Client: What is the target, and where on it does the binder sit?

Consultant: It is a lipocalin family protein from Pontibacter, possibly one domain of a longer chain. Lipocalins are typically small beta-barrels that carry greasy molecules. The binder is a nanobody. Keep in mind that the complexes are computer models and every binding outcome is a prediction drawn from them; nothing here is a laboratory measurement.

Client: Please give me both sequences, then the site.

Target sequence: MKLTTIRSLLFALSILSFLTSCEKDEEDSELSRTELLTAETWNGDRILIGGQDAADYPGAANLVPDPKSLRITFNTDGTFTGQYTQNGQTIPASGNWELSEDEQTITGDFFGLASEAEIETLTTSNLNLTTTVQLPNFPFPLPAELRLVR
Starting nanobody, the first template: QVQLVESGGGPVEAGGSLRLSCAASGRTFDIALMAWFRQAPGKEREFLSVLSWGSPRASIADSVKGRFTMSRDPAKITVYLQMNGLKPEDTAVYYCAALSREGLGNSIIRLDDFDWGQGTQVTVSS

Co-folded model of the target and the binder:
Amino acid sequence: MKLTTIRSLLFALSILSFLTSCEKDEEDSELSRTELLTAETWNGDRILIGGQDAADYPGAANLVPDPKSLRITFNTDGTFTGQYTQNGQTIPASGNWELSEDEQTITGDFFGLASEAEIETLTTSNLNLTTTVQLPNFPFPLPAELRLVR
Amino acid sequence: QVQLVESGGGPVEAGGSLRLSCAASGRTFDIALMAWFRQAPGKEREFLSVLSWGSPRASIADSVKGRFTMSRDPAKITVYLQMNGLKPEDTAVYYCAALSREGLGNSIIRLDDFDWGQGTQVTVSS
């Protein structure tokens, strides 16, 4: 269908301006979402479950990683590496990651909590992800936020 | 305790849309979560969506993802359920529920720990 082709072409042009660009003249300093994600390692700051910091309630604190221990590096080749500490154990992580076509969602492995997350905030120093988790002590899935910094 | 009042239900033709509202009153300063459920005749209550009060983003159950969205208006202490592409199987009583920050602190959280509205009927005709 022609609509899909038109959207793909516009999306591809936006990505390709990262390399050679038809639009290079005005925003040389603007980073693409891929460039922001891959620039350097992200460090964990907070994990929120149901709108509450996980560290502040006993129902979730032992069920999620130590928020300050989160580390993840997104590589330009589509791989990631990382680690986190949970219950006193440091757990390495690695795998593949991918941005969705509209660049609103990342797939991968987010510290054993989720395989997919929406990007709520992405700047040079902040990465806030939202997702859904099922905690064993709760009767339905809960919204979760991973707040990372660098 | 929080009191919850749902509105916006009613009859609708298949393929149509409805927006449900749930206004909260009482001890609203302590709300942590607001959620939508539905109950079809002879069935258990089905989870549809949940929103943490500190965040504008909601989680939506897979069964209605892409058709239903949840949002909030903090000024009116109200949540909404926008339902598009309605089907006869969406016929149910729709309930709003709220959980306090204190309730989130429980070791085990059950549906009885929520405050519940009285429900609003949605009937989708073919």

Consultant: The modelled site centres on a greasy target loop, Asn137 to Pro141, which includes Phe138, Pro139 and Phe140. Beside it lie the target's loop residues Gly50, Gln52 and Tyr57, and strand residues such as Glu118, Glu120 and Thr130. The binder covers the greasy loop with CDR1 Leu33, framework Phe37 and Phe47, and CDR3 residues Leu99, Leu104, Ile109, Leu111 and Phe114. At the edge, its CDR2 Arg57 forms a salt bridge with the target's Glu118.

Client: Start with that arginine. What verdict would you give R57F for binding the target?

Consultant: Neutral; predicted binding is flat, and the template stays. Arg57 pairs with the target's Glu118 and rests on Thr130. Phe57 gives up the charge pairing but lies against Glu120 and Thr130. Perhaps the new aromatic contact makes up for the lost salt bridge.

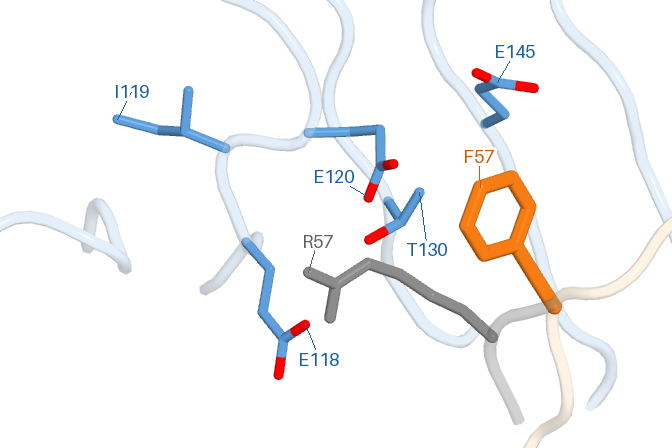
Close-up of R57F, with the old side chain in gray, the new one in orange and the target's residues, including Glu118, Glu120 and Thr130, in blue. Each close-up shows one of several predicted models, with close polar atoms joined by dashes; some don't hold up in repeat predictions, and the text doesn't count them.

Client: Does A32T + R101S, one mutation in CDR1 and one in CDR3, disrupt the binder's association with the target?

Consultant: No, association is predicted to be essentially unaffected, so the template is unchanged. Residue 32 only grazes the target's Gly50 and Gln52, as alanine or as threonine. Arg101 lies against Gln52, and the shorter Ser101 has no lasting contact. The likely reading is that this arginine contact adds little.

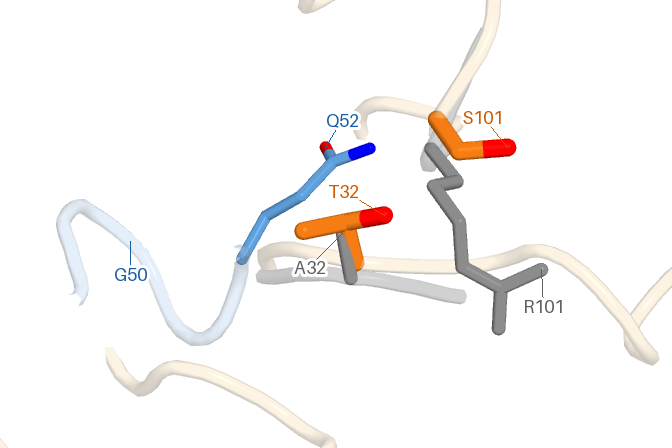
Close-up of A32T + R101S beside the target's Gly50 and Gln52.

Client: How does S52A, in CDR2, look for binding?

Consultant: Unremarkable, with predicted binding about the same; the template is kept. Ser52 touches the target's Gly50, and so does Ala52. The serine hydroxyl has no modelled hydrogen bond to the target here, which probably explains why losing it costs nothing.

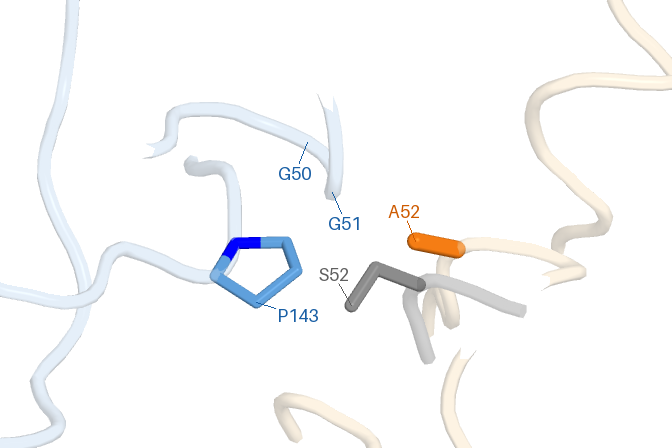
Close-up of S52A near the target's Gly50, Gly51 and Pro143.

Client: Is binding to the target preserved in the S52N + I109L mutant, which changes CDR2 and CDR3 together?

Consultant: No, it is predicted to be sharply reduced, and the template stands. In the template, Ser52 touches the target's Gly50, while Ile109 shares a backbone-to-backbone hydrogen bond with Asn137 and covers Phe138 and Pro139. For the mutant, the model cannot place either new residue reliably, so there are no contacts to compare. Nor can the loss be assigned to one mutation.

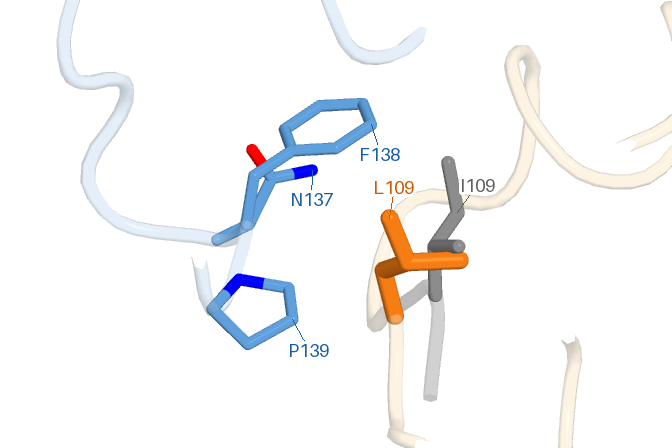
Close-up of I109L, from the S52N + I109L mutant, with the target's Asn137, Phe138 and Pro139.

Client: Is this a worse binder after G105L, in CDR3, than the template is?

Consultant: No, it is predicted to bind far better, and it becomes the new template. Gly105 has no side chain and merely brushes the target's Pro58. Leu105 reaches Gln52, Asp56 and Tyr57. Nearby, the binder's Leu33 now touches Leu142 and its Leu104 touches Gly50. The added nonpolar surface is the probable source of the gain.

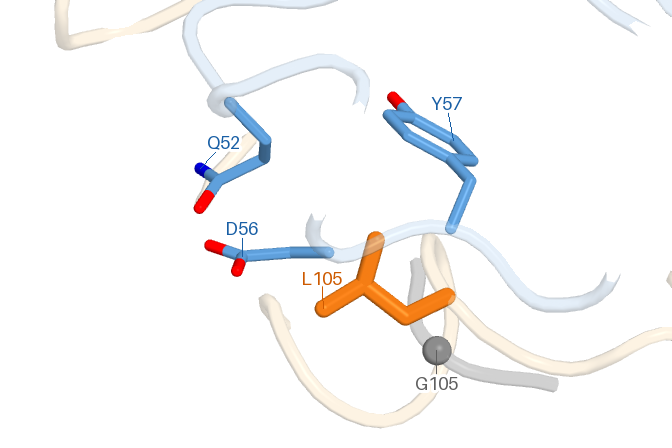
Close-up of G105L with the target's Gln52, Asp56 and Tyr57.

Client: Comment on whether L99I + L104R, both in CDR3, favours or disfavours binding to the target.

Consultant: It disfavours binding, by a large predicted margin, so the G105L template remains. Leu99 covers the target's Phe138, and Leu104 covers Gly50, Tyr57 and Phe138. Neither Ile99 nor Arg104 keeps a steady contact, and the binder's Leu105 loses Gln52 and Asp56. A charged arginine probably suits this greasy patch badly, though the pair doesn't show how much each mutation contributes.

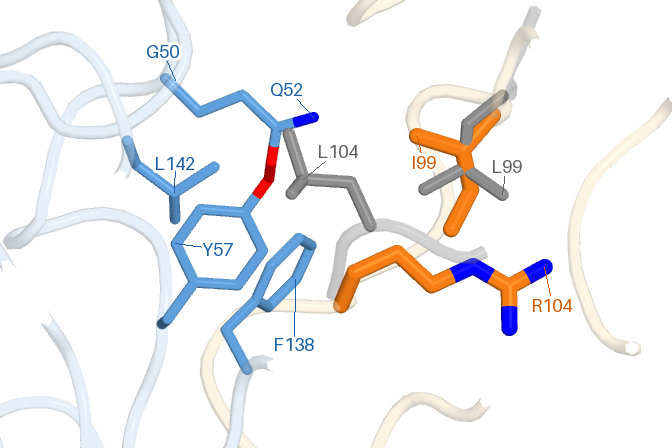
Close-up of L99I + L104R around the target's Gly50, Tyr57, Phe138 and Leu142.

Client: What verdict would you give S55D + R57Y, both in CDR2, for binding the target?

Consultant: Neutral; predicted binding stays level and the template is retained. Ser55 only grazes the target's Pro143. Asp55 forms a salt bridge with Arg147 but also sits near Glu145, which has the same negative charge. In this template Arg57 pairs with Glu118 and Glu120 and hydrogen-bonds to Thr130; Tyr57 instead touches Glu120, Thr130 and Glu145, with a hydrogen bond to Glu145. Gains and losses may simply offset each other.

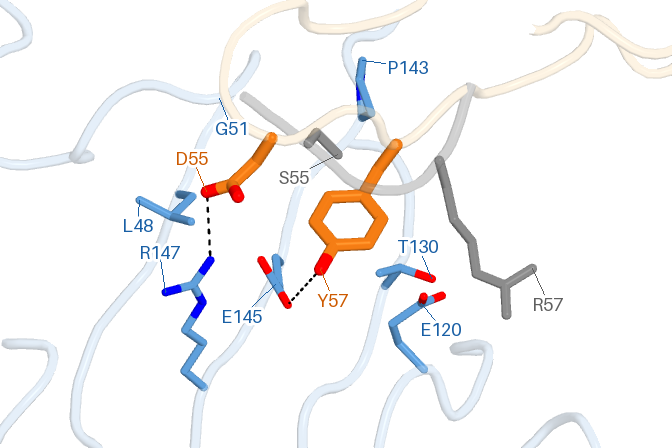
Close-up of S55D + R57Y with the target's Glu120, Thr130, Glu145 and Arg147.

Client: Does L99S + L111S, again in CDR3, disrupt the binder's association with the target?

Consultant: Yes, association is predicted to be badly disrupted, and the template stays in place. Leu99 covers the target's Phe138 and Leu111 covers Pro139; neither serine holds a steady contact. The binder's Leu33 also loses Phe138, and its Ile109 loses Pro139. Small polar serines probably cannot replace the greasy cover, but the two losses can't be separated.

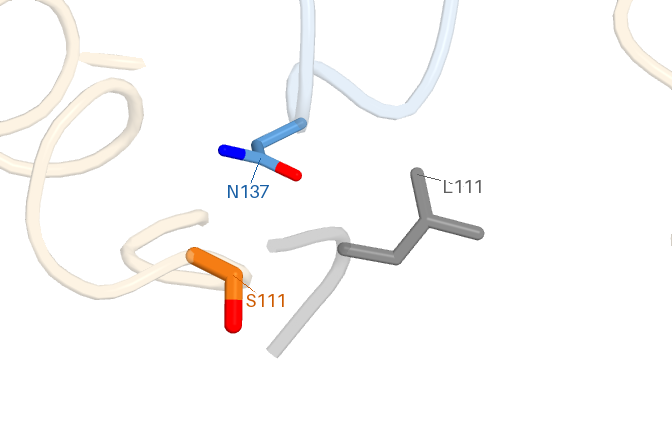
Close-up of L111S, from the L99S + L111S mutant, with the template binder laid onto the mutant's pose and the target's Asn137 drawn.

Client: How does L33I, in CDR1, look for binding?

Consultant: Unremarkable; predicted binding is about the same, and the template holds. Leu33 touches the target's Gly50, Phe138 and Leu142. Ile33 keeps the first two and exchanges Leu142 for Phe140. Isoleucine is as greasy as leucine and similar in size, which probably explains the tolerance.

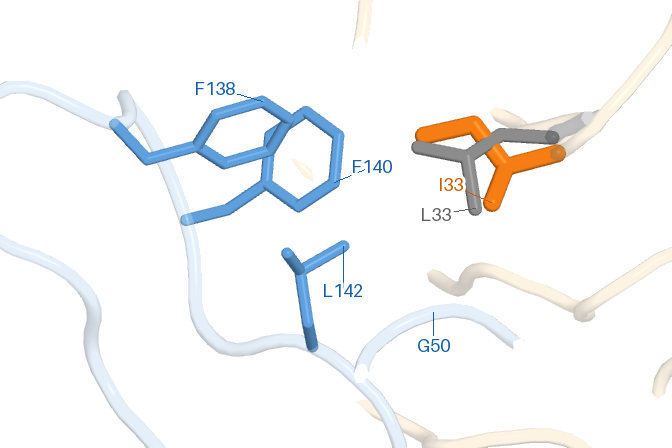
Close-up of L33I with the target's Gly50, Phe138, Phe140 and Leu142.

Client: Is binding to the target preserved in the S52A + I109V mutant?

Consultant: Preserved and improved, according to the prediction, so this becomes the template. Ala52 keeps the contact with the target's Gly50 but drops Ser52's hydrogen bond to the backbone of Gly51. Val109 still covers Phe138 and Pro139, and its backbone now hydrogen-bonds with that of Asn137. That regained bond may help. S52A alone was neutral in the earlier template, which points towards I109V, but I109V was never tried alone.

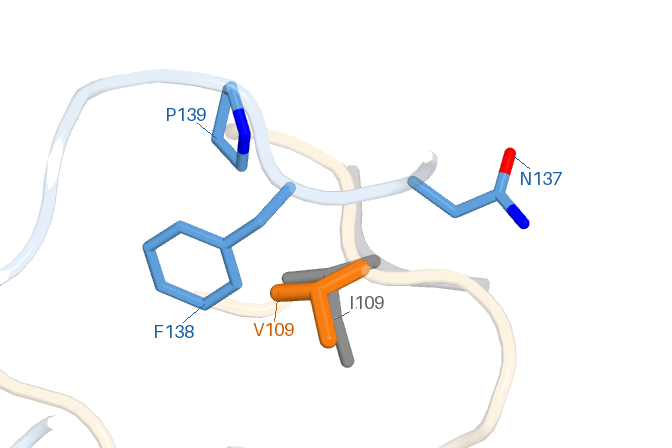
Close-up of I109V, from the S52A + I109V mutant, with the target's Asn137, Phe138 and Pro139.

Client: Is this a worse binder after R57N than the template is?

Consultant: No, it is predicted to bind about the same, and the template doesn't change. Arg57 has salt bridges to the target's Glu118 and Glu120 and a hydrogen bond to Thr130. Asn57 only skims Glu120 and Thr130. Those charge pairs, at the edge of the site, seem to contribute little overall.

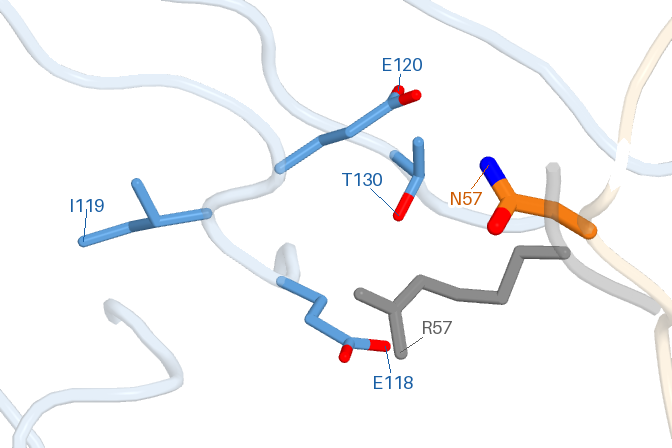
Close-up of R57N with the target's Glu118, Glu120 and Thr130.

Client: Comment on whether R110L, in CDR3, favours or disfavours binding to the target.

Consultant: It does neither; the prediction is level and the template is kept. Arg110 only grazes the target's Pro139, and Leu110 has no steady contact at all. With so little interface at this position, there is probably little to win or lose.

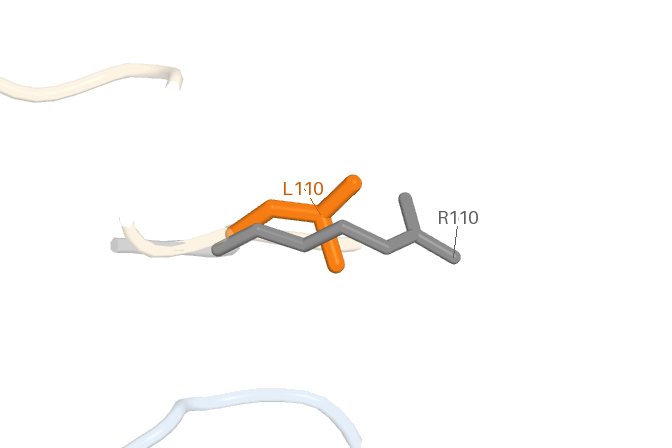
Close-up of R110L, where no target residue lies close enough to be drawn.

Client: What verdict would you give R57S for binding the target?

Consultant: Neutral; predicted binding is flat again, and the template stays. Ser57 loses the arginine's links to the target's Glu118, Glu120 and Thr130, and touches Pro143 instead. As with asparagine, a small uncharged residue is tolerated, which again suggests that the salt bridges matter little here.

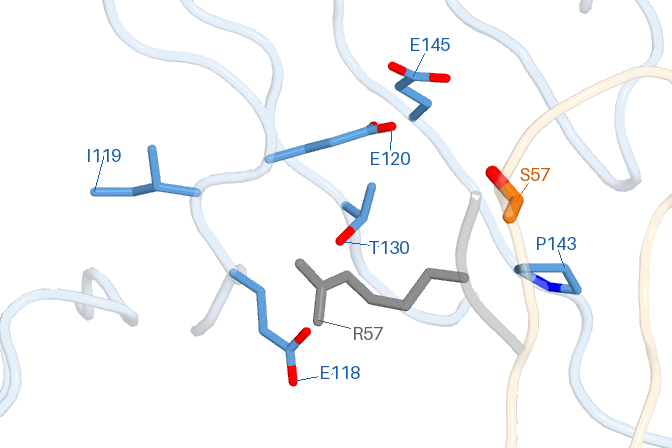
Close-up of R57S with the target's Glu118, Glu120, Thr130 and Pro143.

Client: Does L33Q disrupt the binder's association with the target?

Consultant: Yes, association is predicted to be severely disrupted, so the template is unchanged. Leu33 sits firmly against the target's Gly50, Phe138 and Leu142, whereas Gln33 only skims that area. The binder's Leu104 also loses Gly50. Glutamine is close to leucine in size but polar, so polarity is the likely problem, and this mutation was made alone.

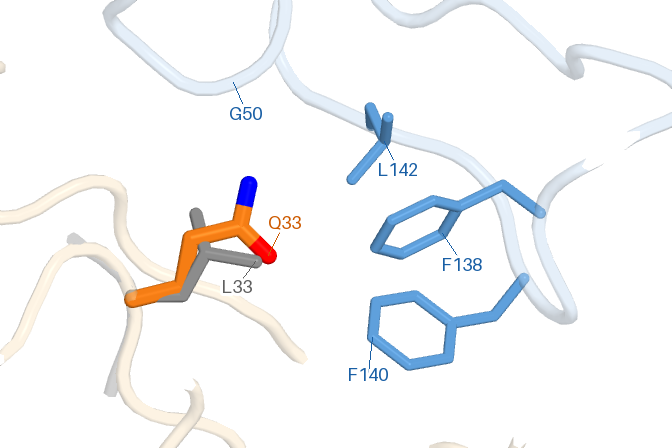
Close-up of L33Q with the target's Gly50, Phe138, Phe140 and Leu142.

Client: How does R101K look for binding?

Consultant: Unremarkable, with predicted binding about the same; the template remains. Arg101 hydrogen-bonds to the target's Gln52 and forms a salt bridge with Asp56. Lys101 keeps the positive charge but only the packing against Gln52. Those polar links appear dispensable.

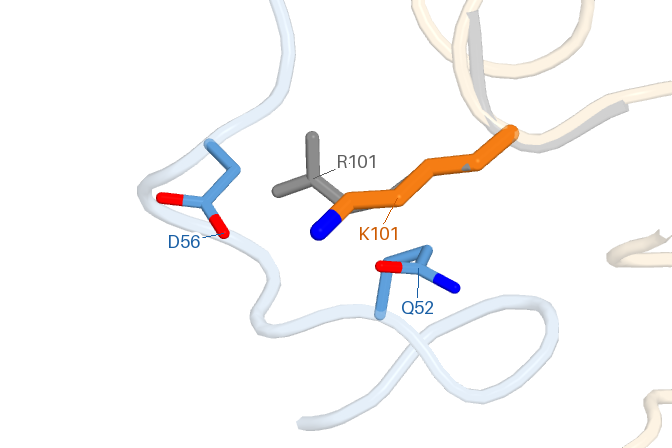
Close-up of R101K with the target's Gln52 and Asp56.

Client: Is binding to the target preserved in the L104Y + L111T mutant?

Consultant: No, it is predicted to be much reduced, and the template stands. Leu104 covers the target's Gly50, Tyr57 and Phe138. Tyr104 drops Tyr57 but gains Gln52, Leu142 and several hydrogen bonds, while Thr111 still touches Pro139 as Leu111 did. The contacts do not explain so large a loss, and the pair leaves the responsible mutation unknown.

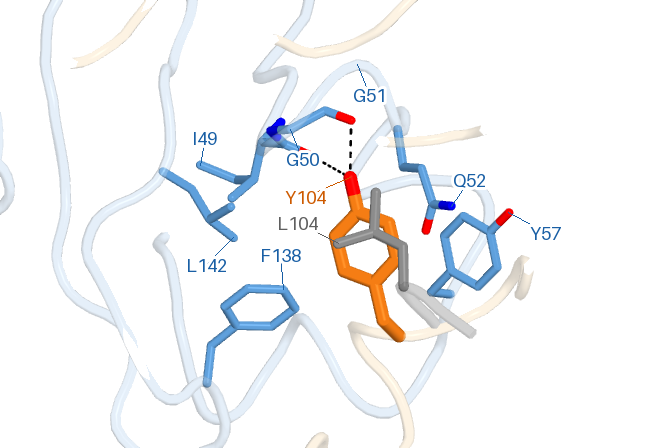
Close-up of L104Y, from the L104Y + L111T mutant, with the target's Gly50, Gln52, Tyr57, Phe138 and Leu142.

Client: So which design comes out best overall?

Consultant: The template carrying S52A, G105L and I109V, predicted to bind far better than the starting nanobody.

Final nanobody: QVQLVESGGGPVEAGGSLRLSCAASGRTFDIALMAWFRQAPGKEREFLSVLAWGSPRASIADSVKGRFTMSRDPAKITVYLQMNGLKPEDTAVYYCAALSREGLLNSIVRLDDFDWGQGTQVTVSS

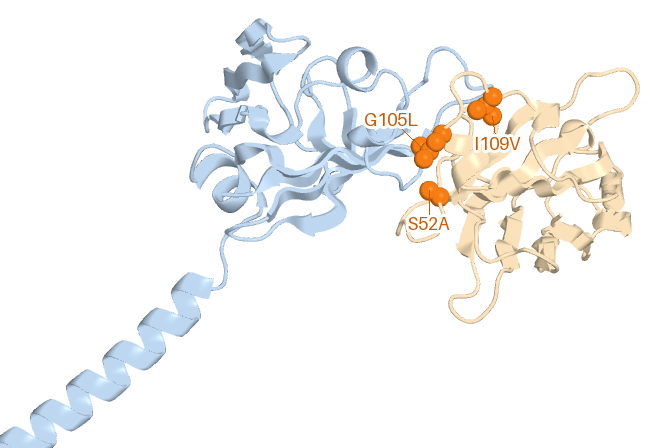
The whole final complex, with the target in pale blue, the binder in pale orange and the side chains that differ from the start as orange spheres.

Client: What does this target want from a binder?

Consultant: The predictions favour a greasy surface over the target's Phe138 to Phe140 loop and its neighbours. Position 33 wants an aliphatic side chain: isoleucine is tolerated, glutamine is not. Position 105 rewards leucine over glycine. At 109, valine looks best, though it was tested only alongside S52A. Leucine is the safe choice at 99, 104 and 111, where every replacement came in a losing pair, so the individual costs are uncertain. Phe37, Phe47 and Phe114 also cover the loop, but were never varied.

Client: And what should a designer avoid, or not worry about?

Consultant: Avoid putting polar or charged side chains into the greasy centre. At 52, alanine is acceptable, while asparagine appeared only in a losing pair. The edge is forgiving: position 57 accepts every replacement tried, and 101 accepts lysine, or serine alongside A32T. The predictions therefore favour spending effort on greasy contact at the centre before adding salt bridges at the rim.